Editing a nanobody against an Escherichia coli autotransporter

Target, the Escherichia coli autotransporter: MATALYSPIALASTVEYGETVDGVVLEKDIQLVYGTANNTKINPGGEQHIKEFGVSSNTEIKGGYQYIEMNGTAEYSVLNDGYQIVQMGGAANQTTLNNGVLQVYGAANDPTIKGGRLIVEKDGITVLAAIEKGGLLEVKEGD

Starting nanobody, numbered sequentially along the chain: EVQLVESGGGLVQAGGSLRLSCVASGIIDDDALLAWYRQPPGNERDWVATILDDSTDYADSVKGRFTVSRDNAKNTLYLQMNSLEPEDTATYYCWDPQNEIWGQGTLVTVSS

Modelled complex:
Amino acid sequence: MATALYSPIALASTVEYGETVDGVVLEKDIQLVYGTANNTKINPGGEQHIKEFGVSSNTEIKGGYQYIEMNGTAEYSVLNDGYQIVQMGGAANQTTLNNGVLQVYGAANDPTIKGGRLIVEKDGITVLAAIEKGGLLEVKEGD
Amino acid sequence: EVQLVESGGGLVQAGGSLRLSCVASGIIDDDALLAWYRQPPGNERDWVATILDDSTDYADSVKGRFTVSRDNAKNTLYLQMNSLEPEDTATYYCWDPQNEIWGQGTLVTVSS
């Protein structure tokens, strides 16, 4: 029997350079984005990894994780639960955080924090953050 | 380079408990996201639990029975598994998405 049909690494699909996908729902799988992913929904157990020069737009995070790597960009994400992690060199633009955790090693530009936690790590940057009642901002020294 | 090593798996009777450990070699930020996944025999890997700083989240199937925690002084991630059921039988993996590193896994077998 070909046990090579499954791997200890979670199943992954790839949005290639120059490719655009729309409306993908991630439940138990990983989406690797080198191209463009629009309107992705991330449910608990799902992961979206935005790779170098990859872009996601209008991602709804309802659990699970959106990981934004160096030179990757997420636009207009809505975090309702779960995690958005902006790695060094990555950028999250105009994220709305309703609940969950936004963790920033890179840049979070113009986020709106209505609930949950925004954590700015050592060397992380947030610009024009709008923190409403219910949101929490934490700034780490990275020691 | 970060490496992750799971331990603590074994054979346990239904209703029993086990504590899994995942020891990291190398530097992991104290509040970086770490997770547990499991792969039941012949099935795809399923998410179990996540910890980021002191925030934890759990798959519905394990809520109330499993607890994830970390000891940053020991570079160790734990999964306390109580009230084990045969459906919990799986190889359990720890996952560090920041470094994109999986552990090698530790087998948990829950017998009736």

None of these binders was made or tested, so every structure and binding effect is computed rather than measured.

1. Binder Asp57, in CDR2, sits near the like-charged target Asp81. What does Asp57 to Gln do to binding? Prediction: It enhances binding and is carried forward. Gln57 hydrogen-bonds to the backbone of target Gly64 and rests against Tyr83. The neutral amide probably relieves repulsion while adding a polar contact.

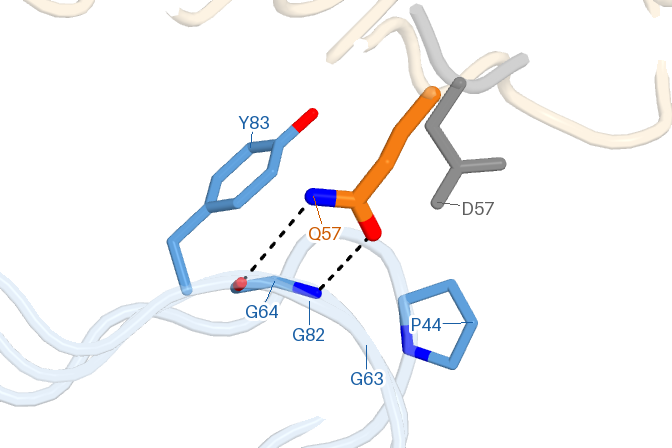
Asp57 to Gln, with the old side chain gray, the new one orange, and target residues including Gly64 and Tyr83 blue. Dashes in these pictures mark polar contacts in a single prediction; the text counts only contacts that most of the models share.

2. Binder Thr50 touches target Tyr83, while in CDR3, Gln98 has a backbone hydrogen bond with target Tyr67 and Glu100 a salt bridge with target Lys51. How does a design with Thr50 to Tyr, Gln98 to Tyr and Glu100 to Arg compare with the running best? Prediction: It binds far more weakly, and no reliable binding arrangement emerges. Aromatic crowding or charge reversal could be responsible, but the edits cannot be separated.

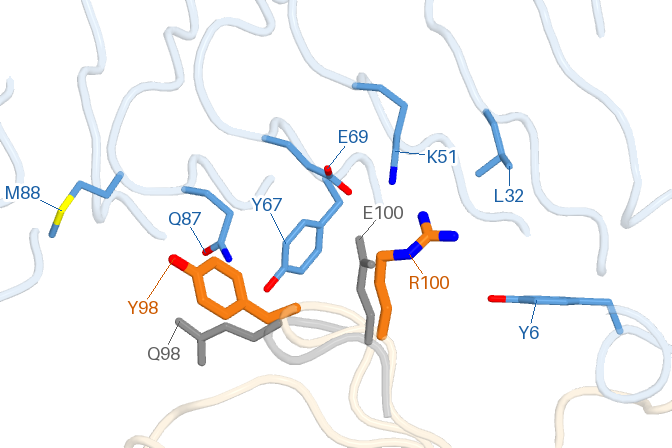
Glu100 to Arg and Gln98 to Tyr, overlaid on the earlier pose near target Lys51, Tyr67 and Glu69.

3. Binder Asp31, in CDR1, has a backbone hydrogen bond with target Gln103 and a salt bridge with Lys140, and lies near Glu121. Does Asp31 to Lys make a stronger binder? Prediction: No, a much weaker one, whose placement on the target is uncertain. A long, positive side chain may be unwelcome beside target Lys140.

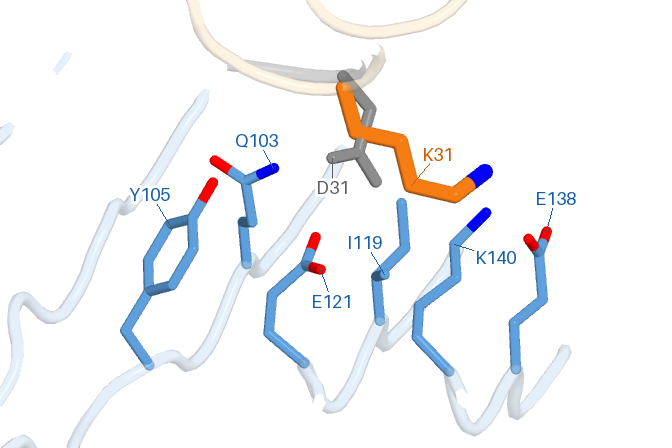
Asp31 to Lys, overlaid on the earlier pose near target Gln103, Glu121 and Lys140.

4. Binder Ser55, in CDR2, nestles against target Tyr83 with backbone and side-chain hydrogen bonds. What does Ser55 to Leu do to binding? Prediction: It greatly impairs binding. Leu55 gives up those contacts and touches target Val101 instead, which suggests that a larger, oily residue cannot reproduce serine's close fit.

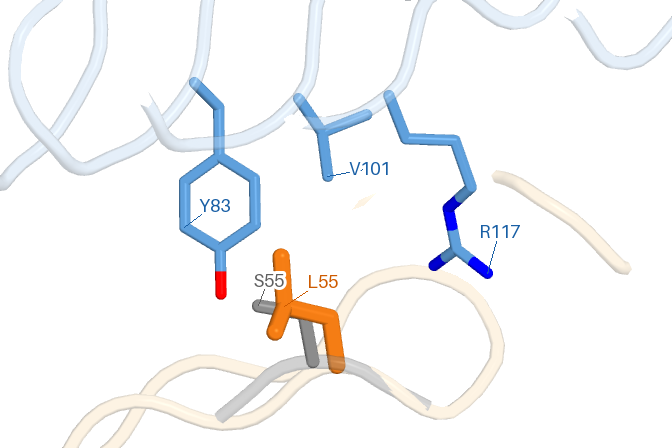
Ser55 to Leu beside target Tyr83, Val101 and Arg117.

5. How does Ser55 to Ala, which trims the same binder residue facing target Tyr83, compare with the running best? Prediction: It binds far more weakly, with no dependable pose to inspect. Small size alone seems insufficient, and serine's polarity may help the interface or the loop's shape.

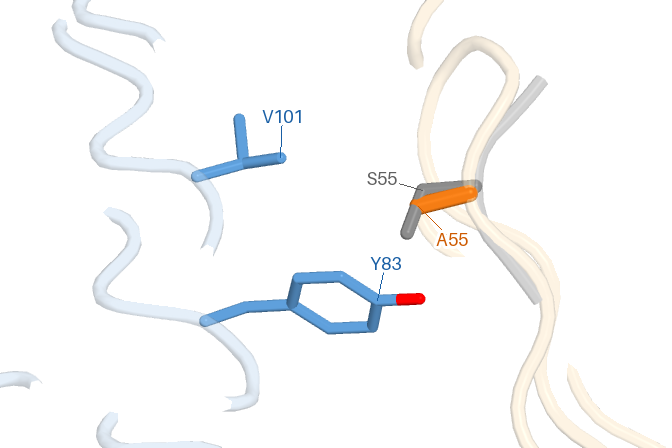
Ser55 to Ala, overlaid on the earlier pose near target Tyr83 and Val101.

6. Binder Thr50 touches target Tyr83, Asp53 pairs with target Arg117, and Gln98 bonds with target Tyr67. Do Thr50 to Ile, Asp53 to Tyr and Gln98 to Ile make a stronger binder? Prediction: Yes, stronger, and all three are carried forward. The binder shifts, with Ile50 against target Tyr65 and Tyr83, and Ile98 against target Tyr67. Tyr53 lies across target Val101, Gln103 and Ile119 and hydrogen-bonds to Gln103 and Glu121. Better coverage of these strands plausibly helps, though no single edit can claim the gain.

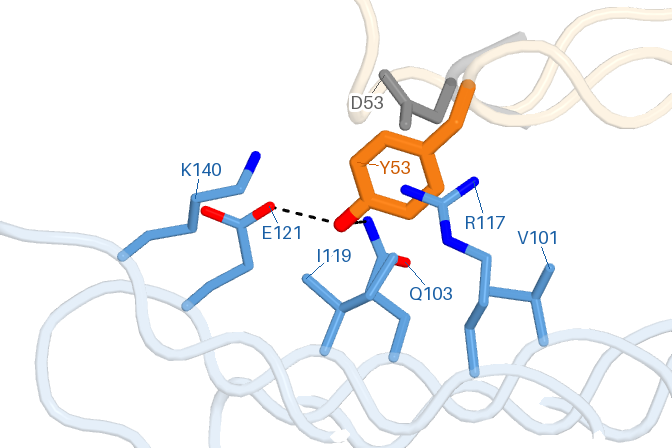
Asp53 to Tyr among target Val101, Gln103, Ile119 and Glu121.

7. Binder Asp31 now contacts target Gln103 and Tyr105 and no longer pairs with Lys140. What does Asp31 to Lys do in this setting? Prediction: It again greatly impairs binding. Lys31 reaches target Glu121 and forms a salt bridge with Asp143, while binder Tyr53 loses target Val101 and Gln103. Lysine's length or charge may be hard to accommodate, but the contacts do not clearly explain so large a drop.

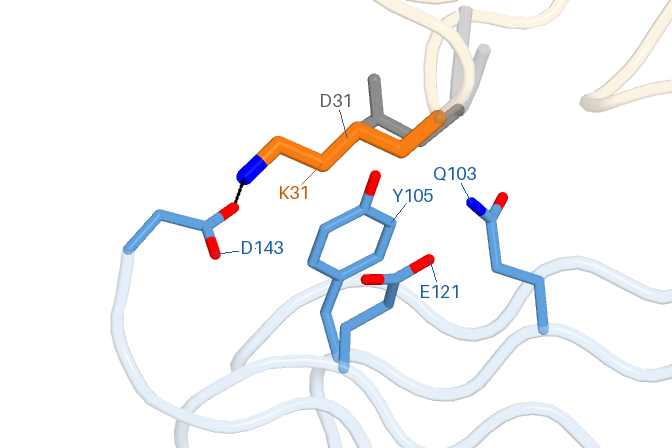
Asp31 to Lys with target Gln103, Tyr105, Glu121 and Asp143.

8. Binder Tyr53, in CDR2, covers target Val101, Gln103 and Ile119. How does the Tyr53 to Glu design bind compared with the running best? Prediction: It binds more weakly. Glu53 forms salt bridges with target Arg117 and Lys140 but approaches the acidic Glu121 and Glu138. This patch of mixed charge apparently suits a neutral aromatic ring better than another acid.

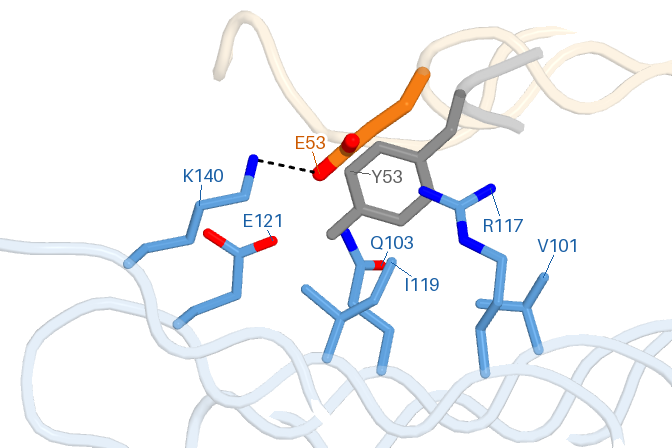
Tyr53 to Glu near target Arg117, Glu121 and Lys140.

9. Binder Ile50, in CDR2, leans on target Tyr65 and Tyr83. Is the Ile50 to Trp design a stronger binder? Prediction: No, about equivalent, so Ile50 stays. Trp50 contacts target Gly45, Glu47, Gly64 and Tyr65 but leaves Tyr83, so gains and losses may cancel.

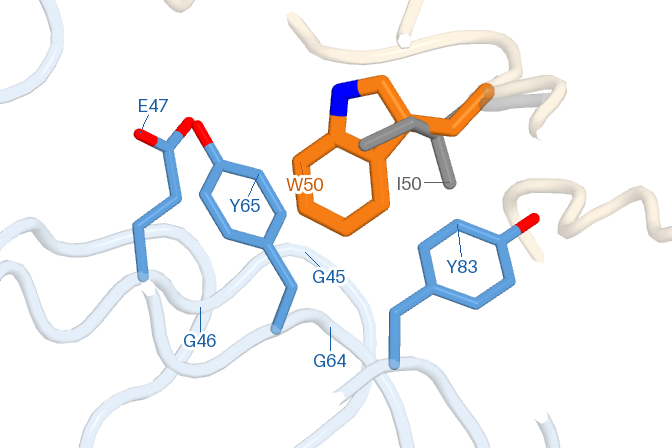
Ile50 to Trp with target Gly45, Glu47, Tyr65 and Tyr83.

10. Binder Asp31 bonds with target Gln103 and Tyr105, close to Glu121. What does Asp31 to Ser do to binding? Prediction: It leaves binding essentially unchanged, and Asp31 stays. Ser31 keeps only the backbone bond with target Gln103, suggesting that the negative charge is dispensable. Binder Tyr53 loses the same contacts as in design 7, so that loss alone is unlikely to explain lysine's penalty.

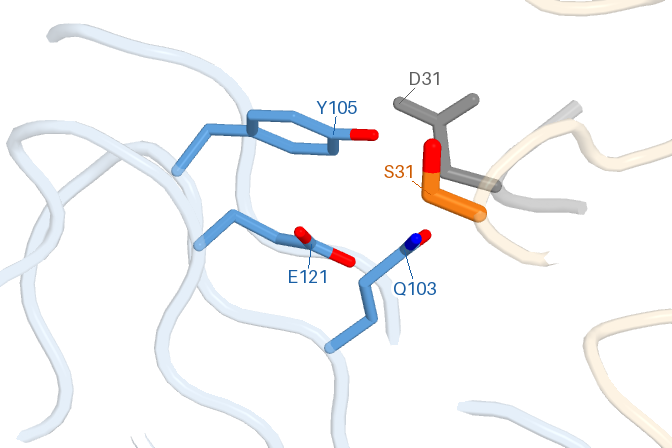
Asp31 to Ser beside target Gln103, Tyr105 and Glu121.

11. Binder Ala35, in CDR1, has no lasting contact with the target. How does the Ala35 to Gly design compare with the running best? Prediction: It binds more tightly, and the edit is kept. Gly35 also stays clear of the target. Binder Trp47 gains contact with target Lys28, and Ile98 with target Tyr65, while other contacts disappear, including binder Ser55's side-chain hydrogen bond. The benefit is probably indirect, perhaps from letting neighbors resettle.

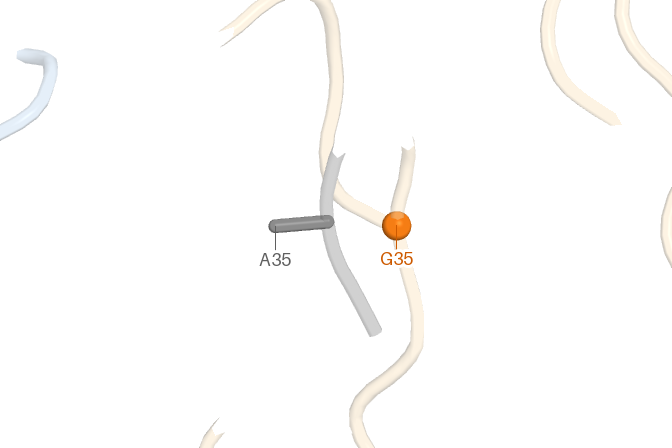
Ala35 to Gly, with no target residue near enough to draw.

12. Binder Leu52, in CDR2, sits among target Tyr83, Ile85, Val101 and Gln103. Is the Leu52 to Phe design a stronger binder? Prediction: No, weaker. Phe52 has the same partners, so its contacts do not explain the loss. A flat, rigid ring may fit less comfortably than branched leucine.

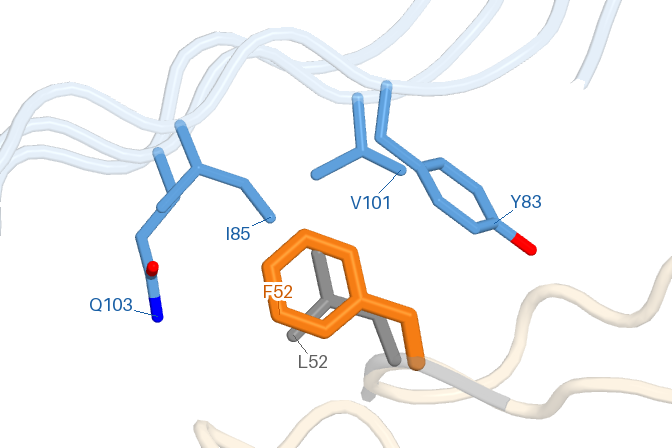
Leu52 to Phe among target Tyr83, Ile85, Val101 and Gln103.

13. Binder Asp54, in CDR2, forms a salt bridge with target Arg117. What does Asp54 to Glu do to binding? Prediction: It leaves binding about the same, so Asp54 remains. Glu54 preserves the bridge, and the flexible arginine presumably accommodates either length of acid.

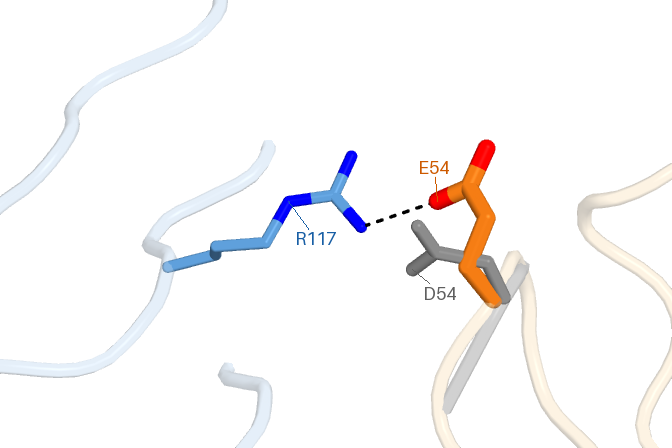
Asp54 to Glu beside target Arg117.

14. Binder Asp29 has no consistent target partner, Ile51 only grazes target Tyr83, and Ser55 lies against it. How does a design with Asp29 to Thr, Ile51 to Leu and Ser55 to Ile compare with the running best? Prediction: It binds far more weakly. Thr29 and Leu51 add no contacts, while Ile55 retains the backbone bond with target Tyr83 and reaches Val101. Design 4 makes bulk at binder position 55 a suspect, but the other edits may contribute.

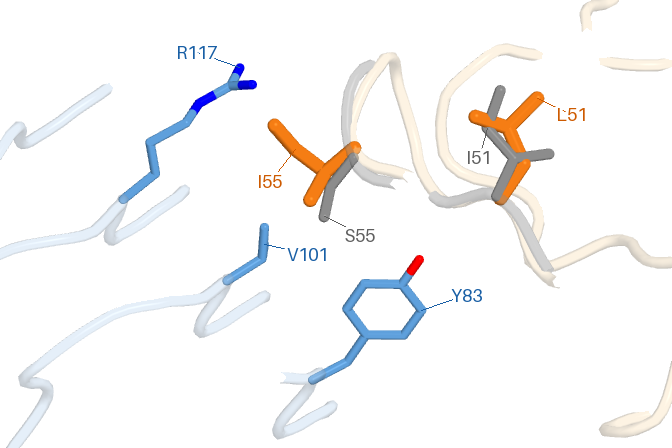
Ser55 to Ile and Ile51 to Leu near target Tyr83, Val101 and Arg117.

15. Binder Asp31 contacts target Gln103 and Tyr105, Ser55 meets target Tyr83, and Ile98 spans target Tyr65 and Tyr67. Do Asp31 to Asn, Ser55 to Thr and Ile98 to Val make a stronger binder? Prediction: No, weaker. Asn31 and Thr55 hydrogen-bond to the same partners, but Val98 loses target Tyr65, and binder Leu52 and Tyr53 shed some contacts. Looser packing may be the cost, though no edit is isolated.

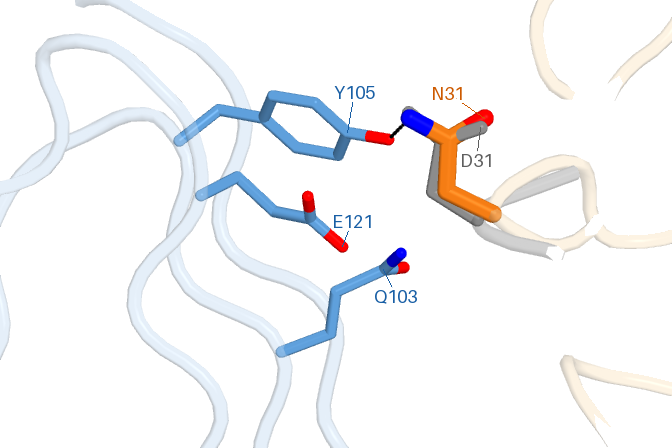
Asp31 to Asn beside target Gln103, Tyr105 and Glu121.

The overall best is design 11, predicted to bind far more strongly than the start. It carries Ala35 to Gly, Thr50 to Ile, Asp53 to Tyr, Asp57 to Gln and Gln98 to Ile, and its interface is modelled with confidence.

Final sequence: EVQLVESGGGLVQAGGSLRLSCVASGIIDDDALLGWYRQPPGNERDWVAIILYDSTQYADSVKGRFTVSRDNAKNTLYLQMNSLEPEDTATYYCWDPINEIWGQGTLVTVSS

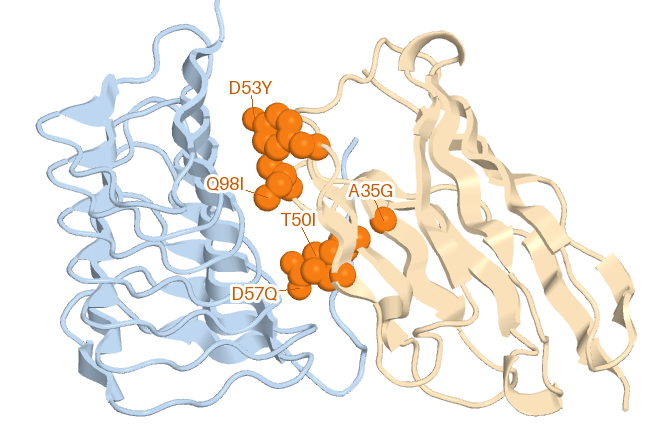
The final complex, with the target pale blue, the binder pale orange and side chains that differ from the start as orange spheres.

The predictions favor a binder that covers the target's tyrosine-rich strands, chiefly with CDR2. That means leucine at 52, tyrosine at 53, an acid at 54 facing target Arg117, small polar serine at 55 and neutral glutamine at 57. Hydrophobic binder residues Leu33, Ile50 and Ile98 meet the target's tyrosines, with tryptophan tolerated at 50. Glycine is preferred to alanine at 35, and either aspartate or serine serves at 31. The binder's framework residues Arg45, Asp46, Trp47 and Trp102 contact target loops but were never varied.

The predictions disfavor lysine at binder position 31, phenylalanine at 52, glutamate at 53, and leucine or alanine at 55. On this surface, a new salt bridge appears to be a poor trade for a side chain that already fits.